# Nanobody variants at a tyrosine-bearing face of Gar1

A tyrosine on a strand, with a lysine nearby and a leucine in the adjoining loop, marks this site on the H/ACA RNA-protein complex protein Gar1 from unclassified Candidatus Bathyarchaeota. The binder was a nanobody of 121 residues. All structures here were predicted by computer, and all outcomes were calculated from their interfaces rather than measured.

Target sequence: MLVPLKNSKKSQILRIAGKVFTISKQGRIIVKLEGPIPRLGLKVYDKNLRTIGFVVDVIGNVKSPYIVVRPFESKGLENIIGDSLYLKD

Starting nanobody: EVQLLESGGGLVQPGGSLRLSCAASGFTFSKYIMSWVRQAPGKGPEWVSGIDGFDDDAYYADSVKGRFTISRDNSKNTLYLQMNSLRAEDTAVYYCAKMIFSGDEVRIGYRGQGTLVTVSS

Numbering is sequential along each chain and follows no antibody scheme. In the starting model, the binder's CDR1 ran along target Asn48 to Thr51, CDR2 faced target Lys43, Tyr45 and Phe72, and CDR3 covered a nonpolar patch that included target Leu14, Leu49 and Tyr86. Every change was made in the binder. Each variant was built from and compared with the current lead, meaning the best design up to that point.

## CDR2 and the neighbouring edge of CDR1

The binder bearing p.Lys31Asp/p.Phe54Ala was predicted to fall far below the starting design. Binder Lys31 had formed a salt bridge with target Glu73, while binder Phe54 had rested against target Lys43 and Phe72. The variant could not be placed reliably on the target. Charge repulsion and the missing ring were both plausible causes, but their effects could not be separated.

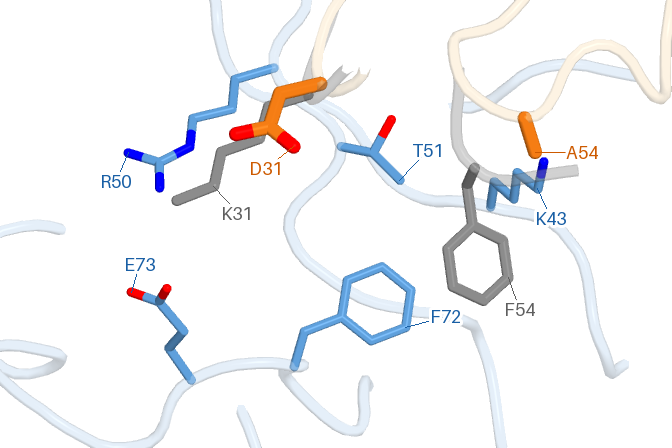
The p.Lys31Asp/p.Phe54Ala changes, with old side chains in gray, new ones in orange and target Lys43, Arg50, Phe72 and Glu73 in blue. Here and below, any dashes link polar atoms that lie close in one sampled model; the text counts only contacts that most of the models share.

Adding p.Asp52Glu was expected to make binding much weaker. Binder Asp52 had lain against target Lys43 and Tyr45 and hydrogen-bonded to the tyrosine. No dependable binding arrangement emerged with glutamate. Since the charge was unchanged, the extra methylene probably made the side chain too long for this spot.

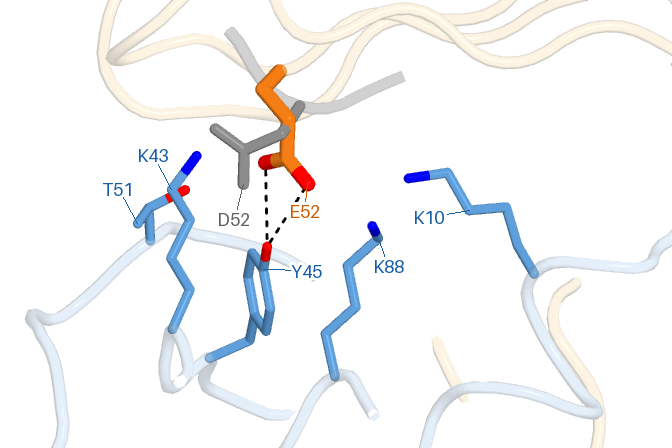
The p.Asp52Glu change beside target Lys43, Tyr45 and Thr51.

With p.Asp52Tyr included, the binder was computed to trail the current lead by a wide margin. Its position on the target was again uncertain. A bulky neutral ring presumably could not stand in for a short acid beside target Lys43 and Tyr45.

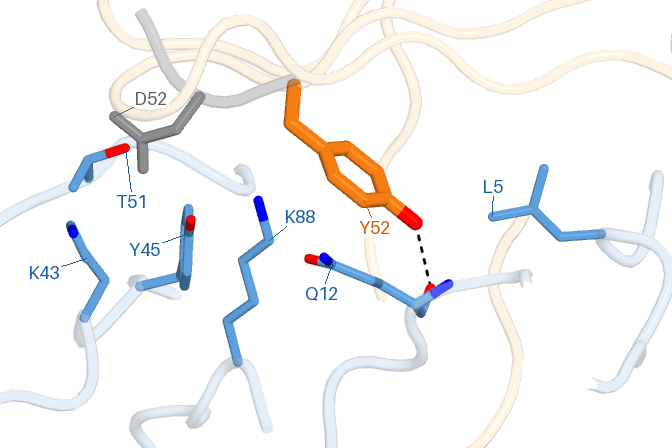
The p.Asp52Tyr change with target Lys43, Tyr45 and Lys88.

## CDR1 and CDR3 around target Leu49

The p.Phe101Ser variant underperformed the current lead in the prediction. Binder Phe101 had touched target Ile13, Leu14, Leu49 and Tyr86. Serine kept only the Tyr86 contact and the backbone hydrogen bond to target Lys47, and binder Ile108 lost its backbone bond to target Val3. A small polar group seemingly left too much of the nonpolar patch uncovered.

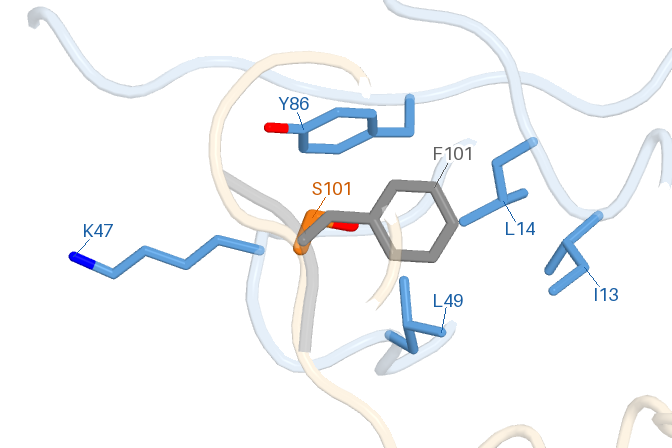
The p.Phe101Ser change among target Ile13, Leu14, Leu49 and Tyr86.

Adding p.Ile33Arg/p.Phe101Ile was predicted to tighten binding, and this variant became the current lead. Binder Arg33 kept the packing against target Tyr45 and Leu49, gave up Leu14, and added hydrogen bonds to target Gln12 and Tyr45. Binder Ile101 still covered target Leu14, Leu49 and Tyr86, exchanging Ile13 for Lys47. Nearby, binder Gly53 and Phe54 picked up target Thr51, with Phe54 leaving target Lys43. Either change, or both, could have produced the gain.

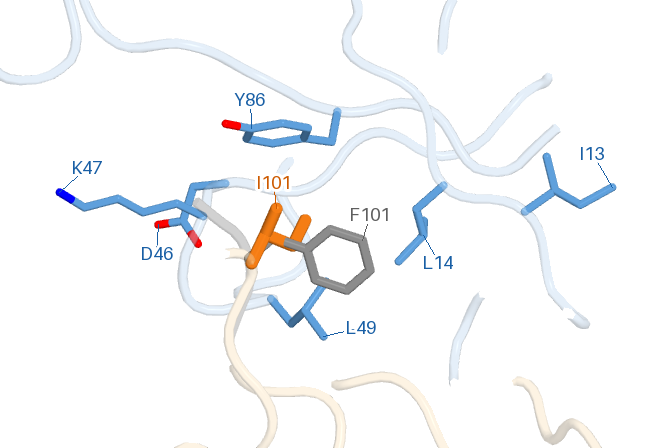
The p.Phe101Ile change among target Leu14, Lys47, Leu49 and Tyr86.

With p.Lys31His/p.Arg33Ile included, the binder was expected to underperform the current lead. Binder His31 met target Glu73 through a hydrogen bond in place of the salt bridge, and Ile33 could not supply the arginine's hydrogen bonds to target Gln12 and Tyr45. The nanobody also shifted, and its Asp52 lost a salt bridge to target Lys43, so the cost may have been spread across the interface.

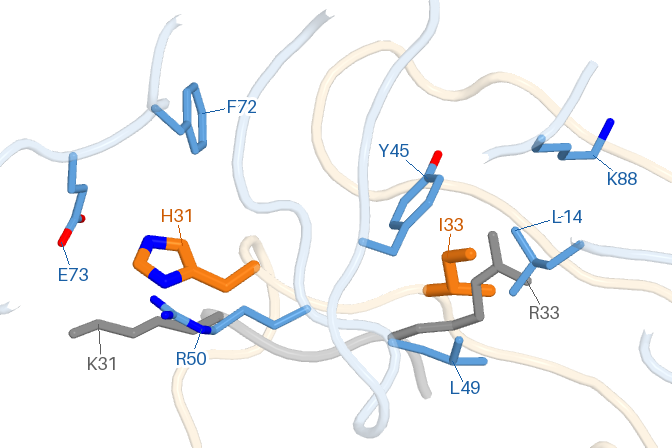
The p.Lys31His/p.Arg33Ile changes near target Tyr45, Leu49, Arg50 and Glu73.

The binder bearing p.Asp104Glu was predicted to perform like the current lead, and the change was not kept. Neither acid made lasting contact with the target, which probably explained why extra length mattered so little here.

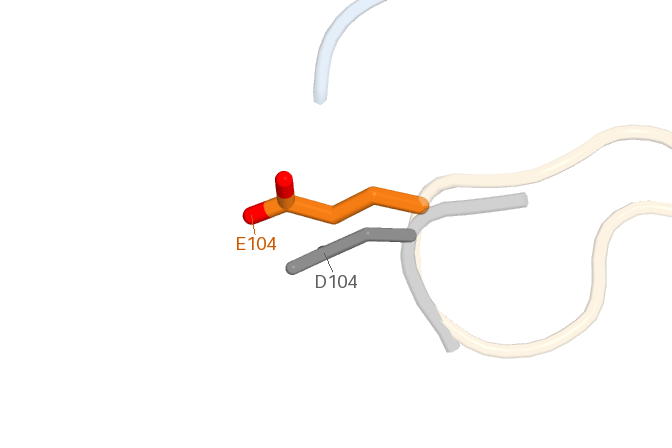
The p.Asp104Glu change, with no target residue near enough to draw.

## The surface from target Phe72 to Leu14

Adding p.Phe54Tyr/p.Val106Asn was expected to weaken binding. Binder Tyr54 stayed on target Thr51 and Phe72 and replaced packing against Glu73 with a hydrogen bond. Binder Val106 had only grazed target Ser8 and Leu14, whereas asparagine hydrogen-bonded to target Gln12. These contacts did not explain the decline, although new polar bonds do not always repay the cost of shedding water.

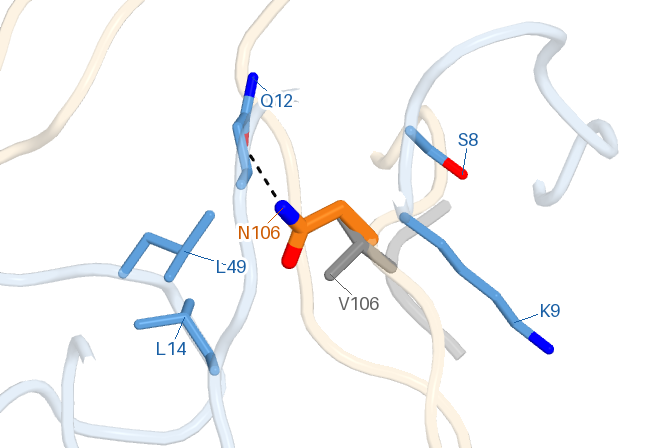
The p.Val106Asn change near target Ser8, Gln12 and Leu14.

With p.Phe54Asp included, the binder was computed to fall behind the current lead. The binder's ring had leaned on target Thr51, Phe72 and Glu73, but aspartate scarcely reached Thr51 and Phe72. Lost packing was the likely cause, perhaps compounded by placing an acid near target Glu73.

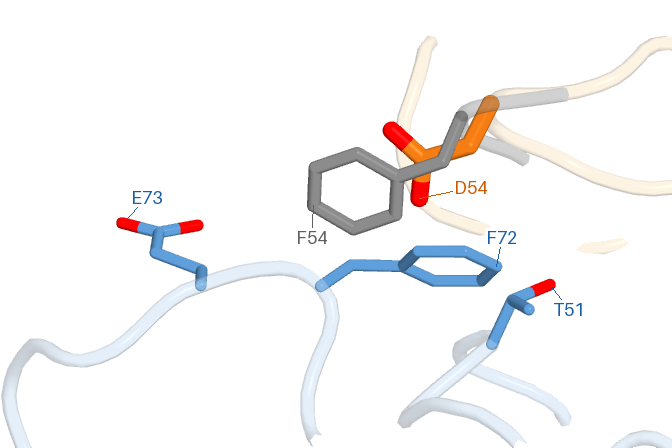
The p.Phe54Asp change beside target Thr51, Phe72 and Glu73.

The p.Asp55Gly/p.Met99Phe variant did far worse than the current lead in the prediction. Binder Asp55 had paired with target Lys43 and touched Phe72, and binder Met99 had contacted target Leu5. The modelled complex was too uncertain to show new contacts. Removing the salt bridge, crowding the interface with a rigid ring, or both might have been responsible.

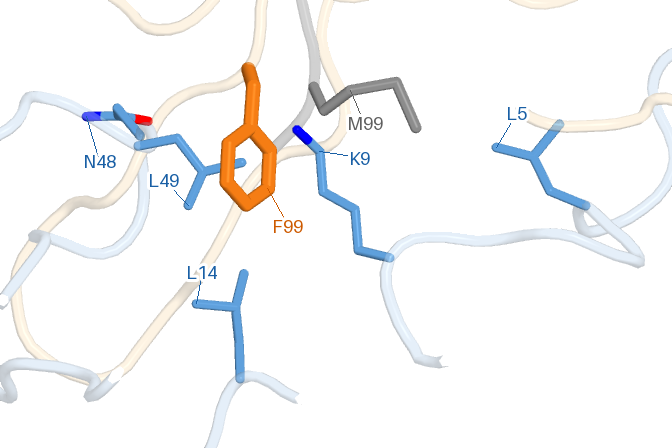
The p.Met99Phe change, laid onto the earlier design's pose, near target Leu5, Leu14 and Leu49.

Adding p.Gly53Asn/p.Tyr59Ser was predicted to weaken binding greatly. Binder Asn53 still offered target Thr51 a hydrogen bond. Binder Ser59 reached the backbone of target Ser11 but lacked the tyrosine's bond to target Lys43 and its packing on Lys88. Binder Arg33 also lost its bond to target Tyr45 and its packing on Leu49, ending up near the positive target Lys88. This rearrangement apparently outweighed a new salt bridge from binder Asp57 to that lysine.

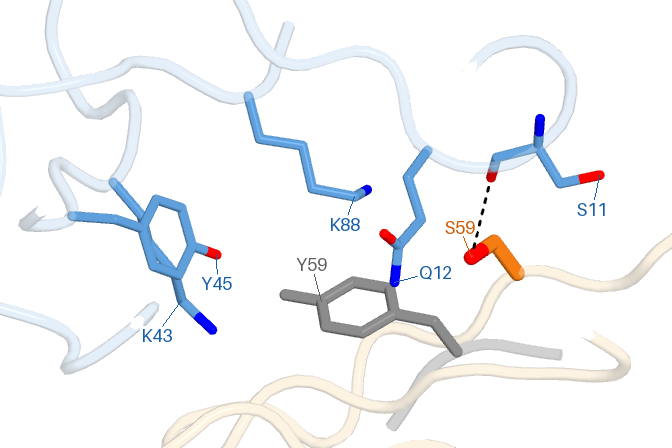
The p.Tyr59Ser change with target Ser11, Lys43, Tyr45 and Lys88.

## The central loop and its flanking lysines

With p.Tyr32Trp/p.Ile101Asn included, the binder was expected to lag far behind the current lead. Binder Trp32 retained target Asn48 and Arg50 and added Leu49. Binder Asn101 held on to target Lys47 but lost Leu14, Leu49 and Tyr86. As with serine, a polar side chain seemed a poor match for that patch, though the tryptophan may have contributed.

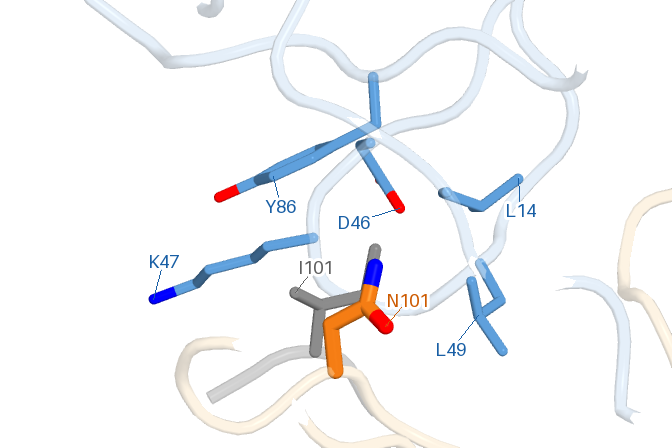
The p.Ile101Asn change among target Leu14, Lys47, Leu49 and Tyr86.

The binder bearing p.Arg33Leu was predicted to outperform the current lead and replaced it. Leucine gave up the hydrogen bonds to target Gln12 and Tyr45 while preserving the packing on Tyr45 and Leu49 and the backbone bond to Leu49. Binder Tyr32 gained contact with target Leu49, binder Asp52 with target Thr51, and binder Lys98 with the backbone of target Asn48. Some framework contacts near the target's N-terminus disappeared. A compact nonpolar residue may have let the central loops settle more closely.

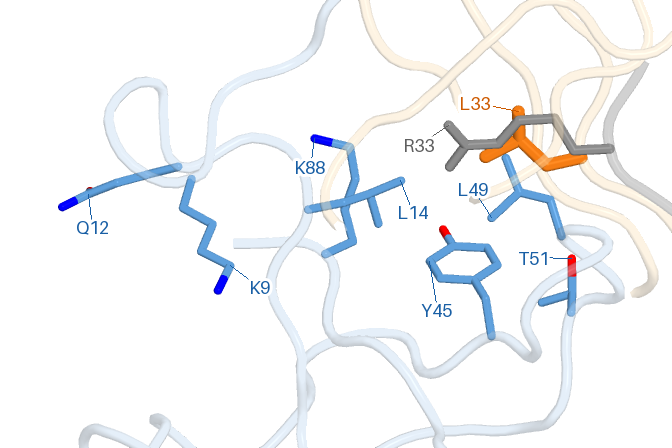
The p.Arg33Leu change near target Gln12, Tyr45 and Leu49.

Adding p.Tyr59Arg was expected to loosen binding. Like the tyrosine, binder Arg59 lay against target Lys88, but it brought a positive charge close to both that residue and target Lys43. Repulsion was the simplest explanation.

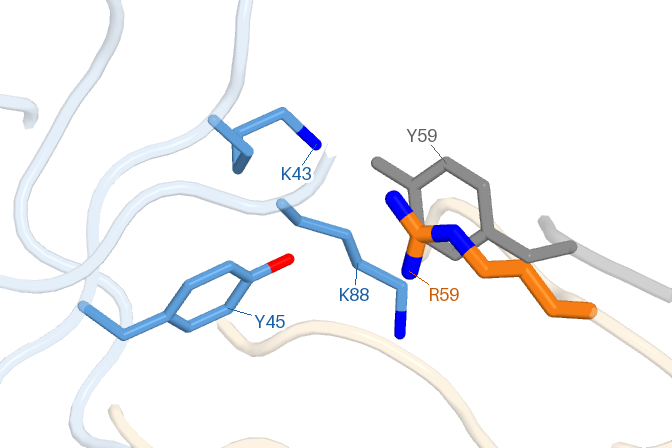
The p.Tyr59Arg change beside target Lys43, Tyr45 and Lys88.

With p.Leu33Ile/p.Ile101Leu included, the binder was computed to fall far short of the current lead. Binder Ile33 kept its backbone bond but no longer packed against target Tyr45 or Leu49. Binder Leu101 covered the nonpolar patch but lost its backbone bond to target Lys47, and the bond from binder Lys98 to target Asn48 also vanished. Both changes preserved size and nonpolar character, suggesting that branching mattered at one or both positions.

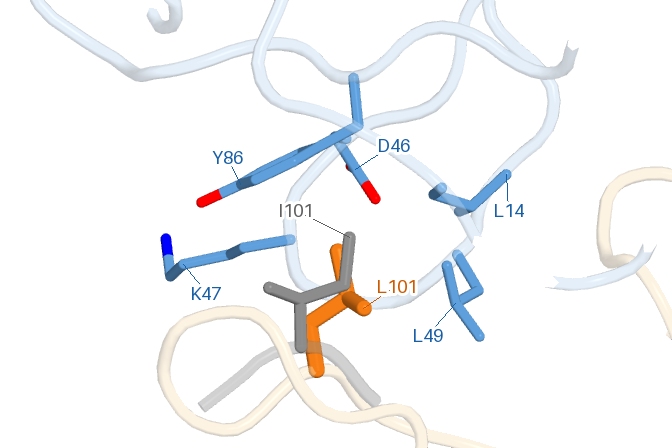
The p.Ile101Leu change among target Leu14, Lys47, Leu49 and Tyr86.

The p.Asp52Lys/p.Tyr59Gln variant was predicted to underperform the current lead severely. Binder Asp52 had joined target Lys43 by a salt bridge and Tyr45 by a hydrogen bond, while binder Tyr59 had rested on target Lys88. No trustworthy placement was obtained. A lysine facing target Lys43 was a likely liability, but its effect was not isolated.

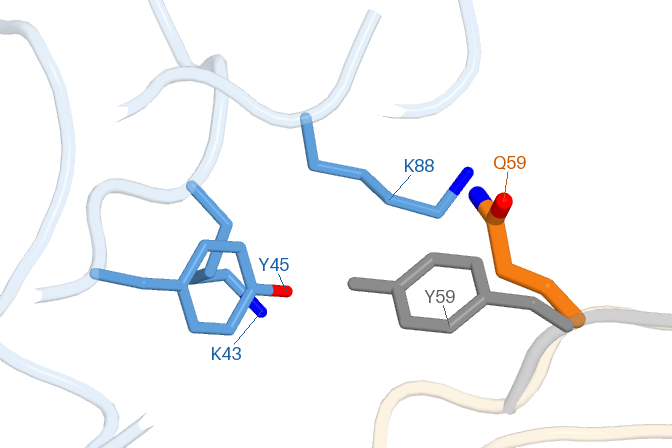
The p.Tyr59Gln change, laid onto the earlier design's pose, with target Lys43, Tyr45 and Lys88.

## Contacts near target Glu73, Tyr86 and Lys43

Adding p.Lys31His was expected to make little difference to binding, and the current lead kept its lysine. Binder His31 lost the salt bridge to target Glu73 but retained the backbone bond to Thr51. It also removed a close like-charge pairing with target Arg50, which may have offset the loss.

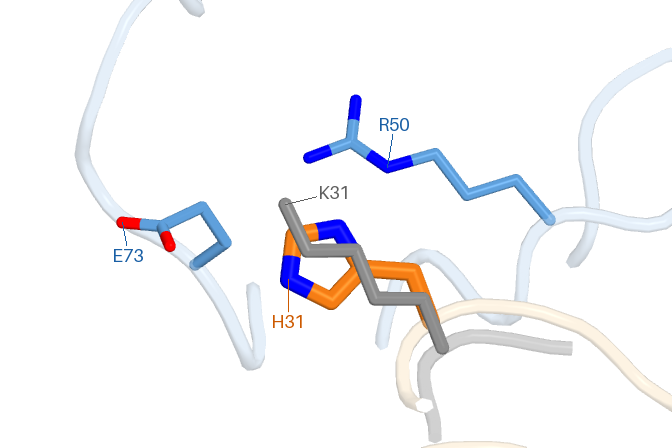
The p.Lys31His change beside target Arg50 and Glu73.

With p.Ile101Phe/p.Glu105Tyr included, the binder was predicted to do much worse than the current lead. Binder Phe101 gained target Leu14 but lost Leu49, and binder Lys98 lost its bond to target Asn48. Binder Glu105 had merely brushed target Lys6, and tyrosine found no stable partner. The ring at 101 may have unsettled the fit around the target loop, but these modest differences did not fully explain so large a drop.

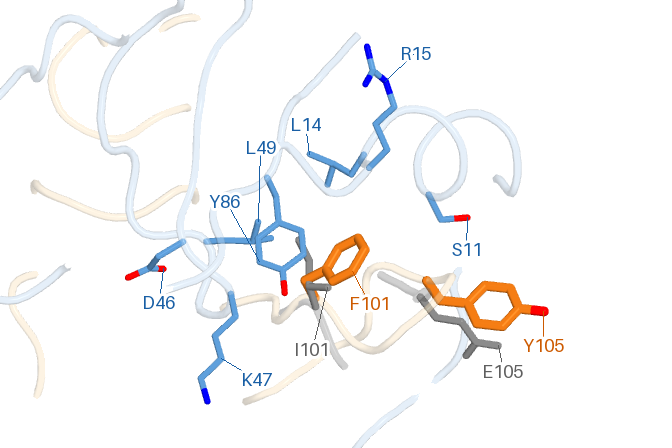
The p.Ile101Phe/p.Glu105Tyr changes with target Leu14, Lys47, Leu49 and Tyr86.

The binder bearing p.Asp52Ser/p.Asp57Lys ranked far below the current lead in the prediction. Both binder aspartates had formed salt bridges with target Lys43. Serine kept only its packing on target Tyr45, the new lysine made no consistent contact, and the nanobody shifted. Stripping negative charge from around target Lys43 probably destabilized the placement of CDR2.

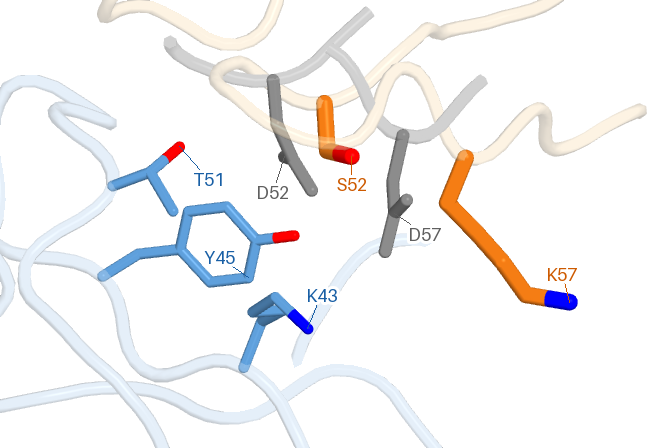
The p.Asp52Ser/p.Asp57Lys changes near target Lys43, Tyr45 and Thr51.

## The interface as a whole

The best design overall carried p.Ile33Leu/p.Phe101Ile relative to the start. It was predicted to be far better than the starting nanobody, and its interface was modelled with confidence.

Final nanobody: EVQLLESGGGLVQPGGSLRLSCAASGFTFSKYLMSWVRQAPGKGPEWVSGIDGFDDDAYYADSVKGRFTISRDNSKNTLYLQMNSLRAEDTAVYYCAKMIISGDEVRIGYRGQGTLVTVSS

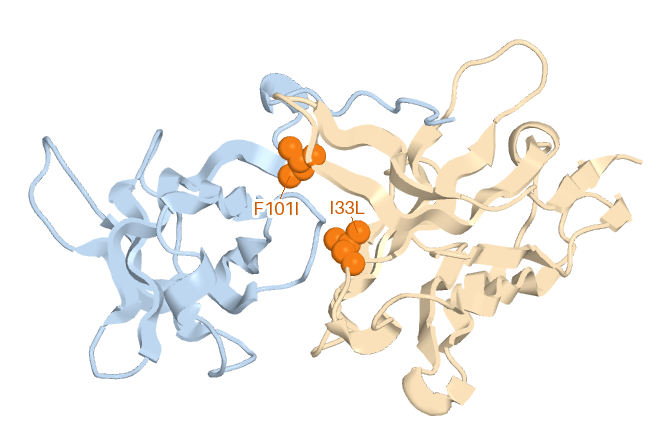
The final complex, with the target in pale blue, the binder in pale orange and the p.Ile33Leu/p.Phe101Ile side chains as orange spheres.

The predictions favored a nonpolar centre held in register by backbone hydrogen bonds, running from binder positions 31, 33 and 101 to target Thr51, Leu49 and Lys47, respectively. The best combination placed leucine at 33 against target Tyr45 and Leu49, and isoleucine at 101 against target Leu49 and Tyr86. Variants with small polar residues at 101 fared worse, as did the one that swapped the two isomers.

In CDR2, the predictions favored acids at binder positions 52, 55 and 57 around target Lys43. The evidence was clearest for Asp52, where even glutamate was poorly tolerated; the other two were changed only in pairs with other residues. Aromatic rings suited the flanks, with binder Phe54 on target Phe72 and binder Tyr59 on target Lys88. Histidine at binder position 31 and glutamate at 104 were tolerated. The models argued against extra bulk at 52, small side chains at 54, and positive charge facing target Lys43 and Lys88.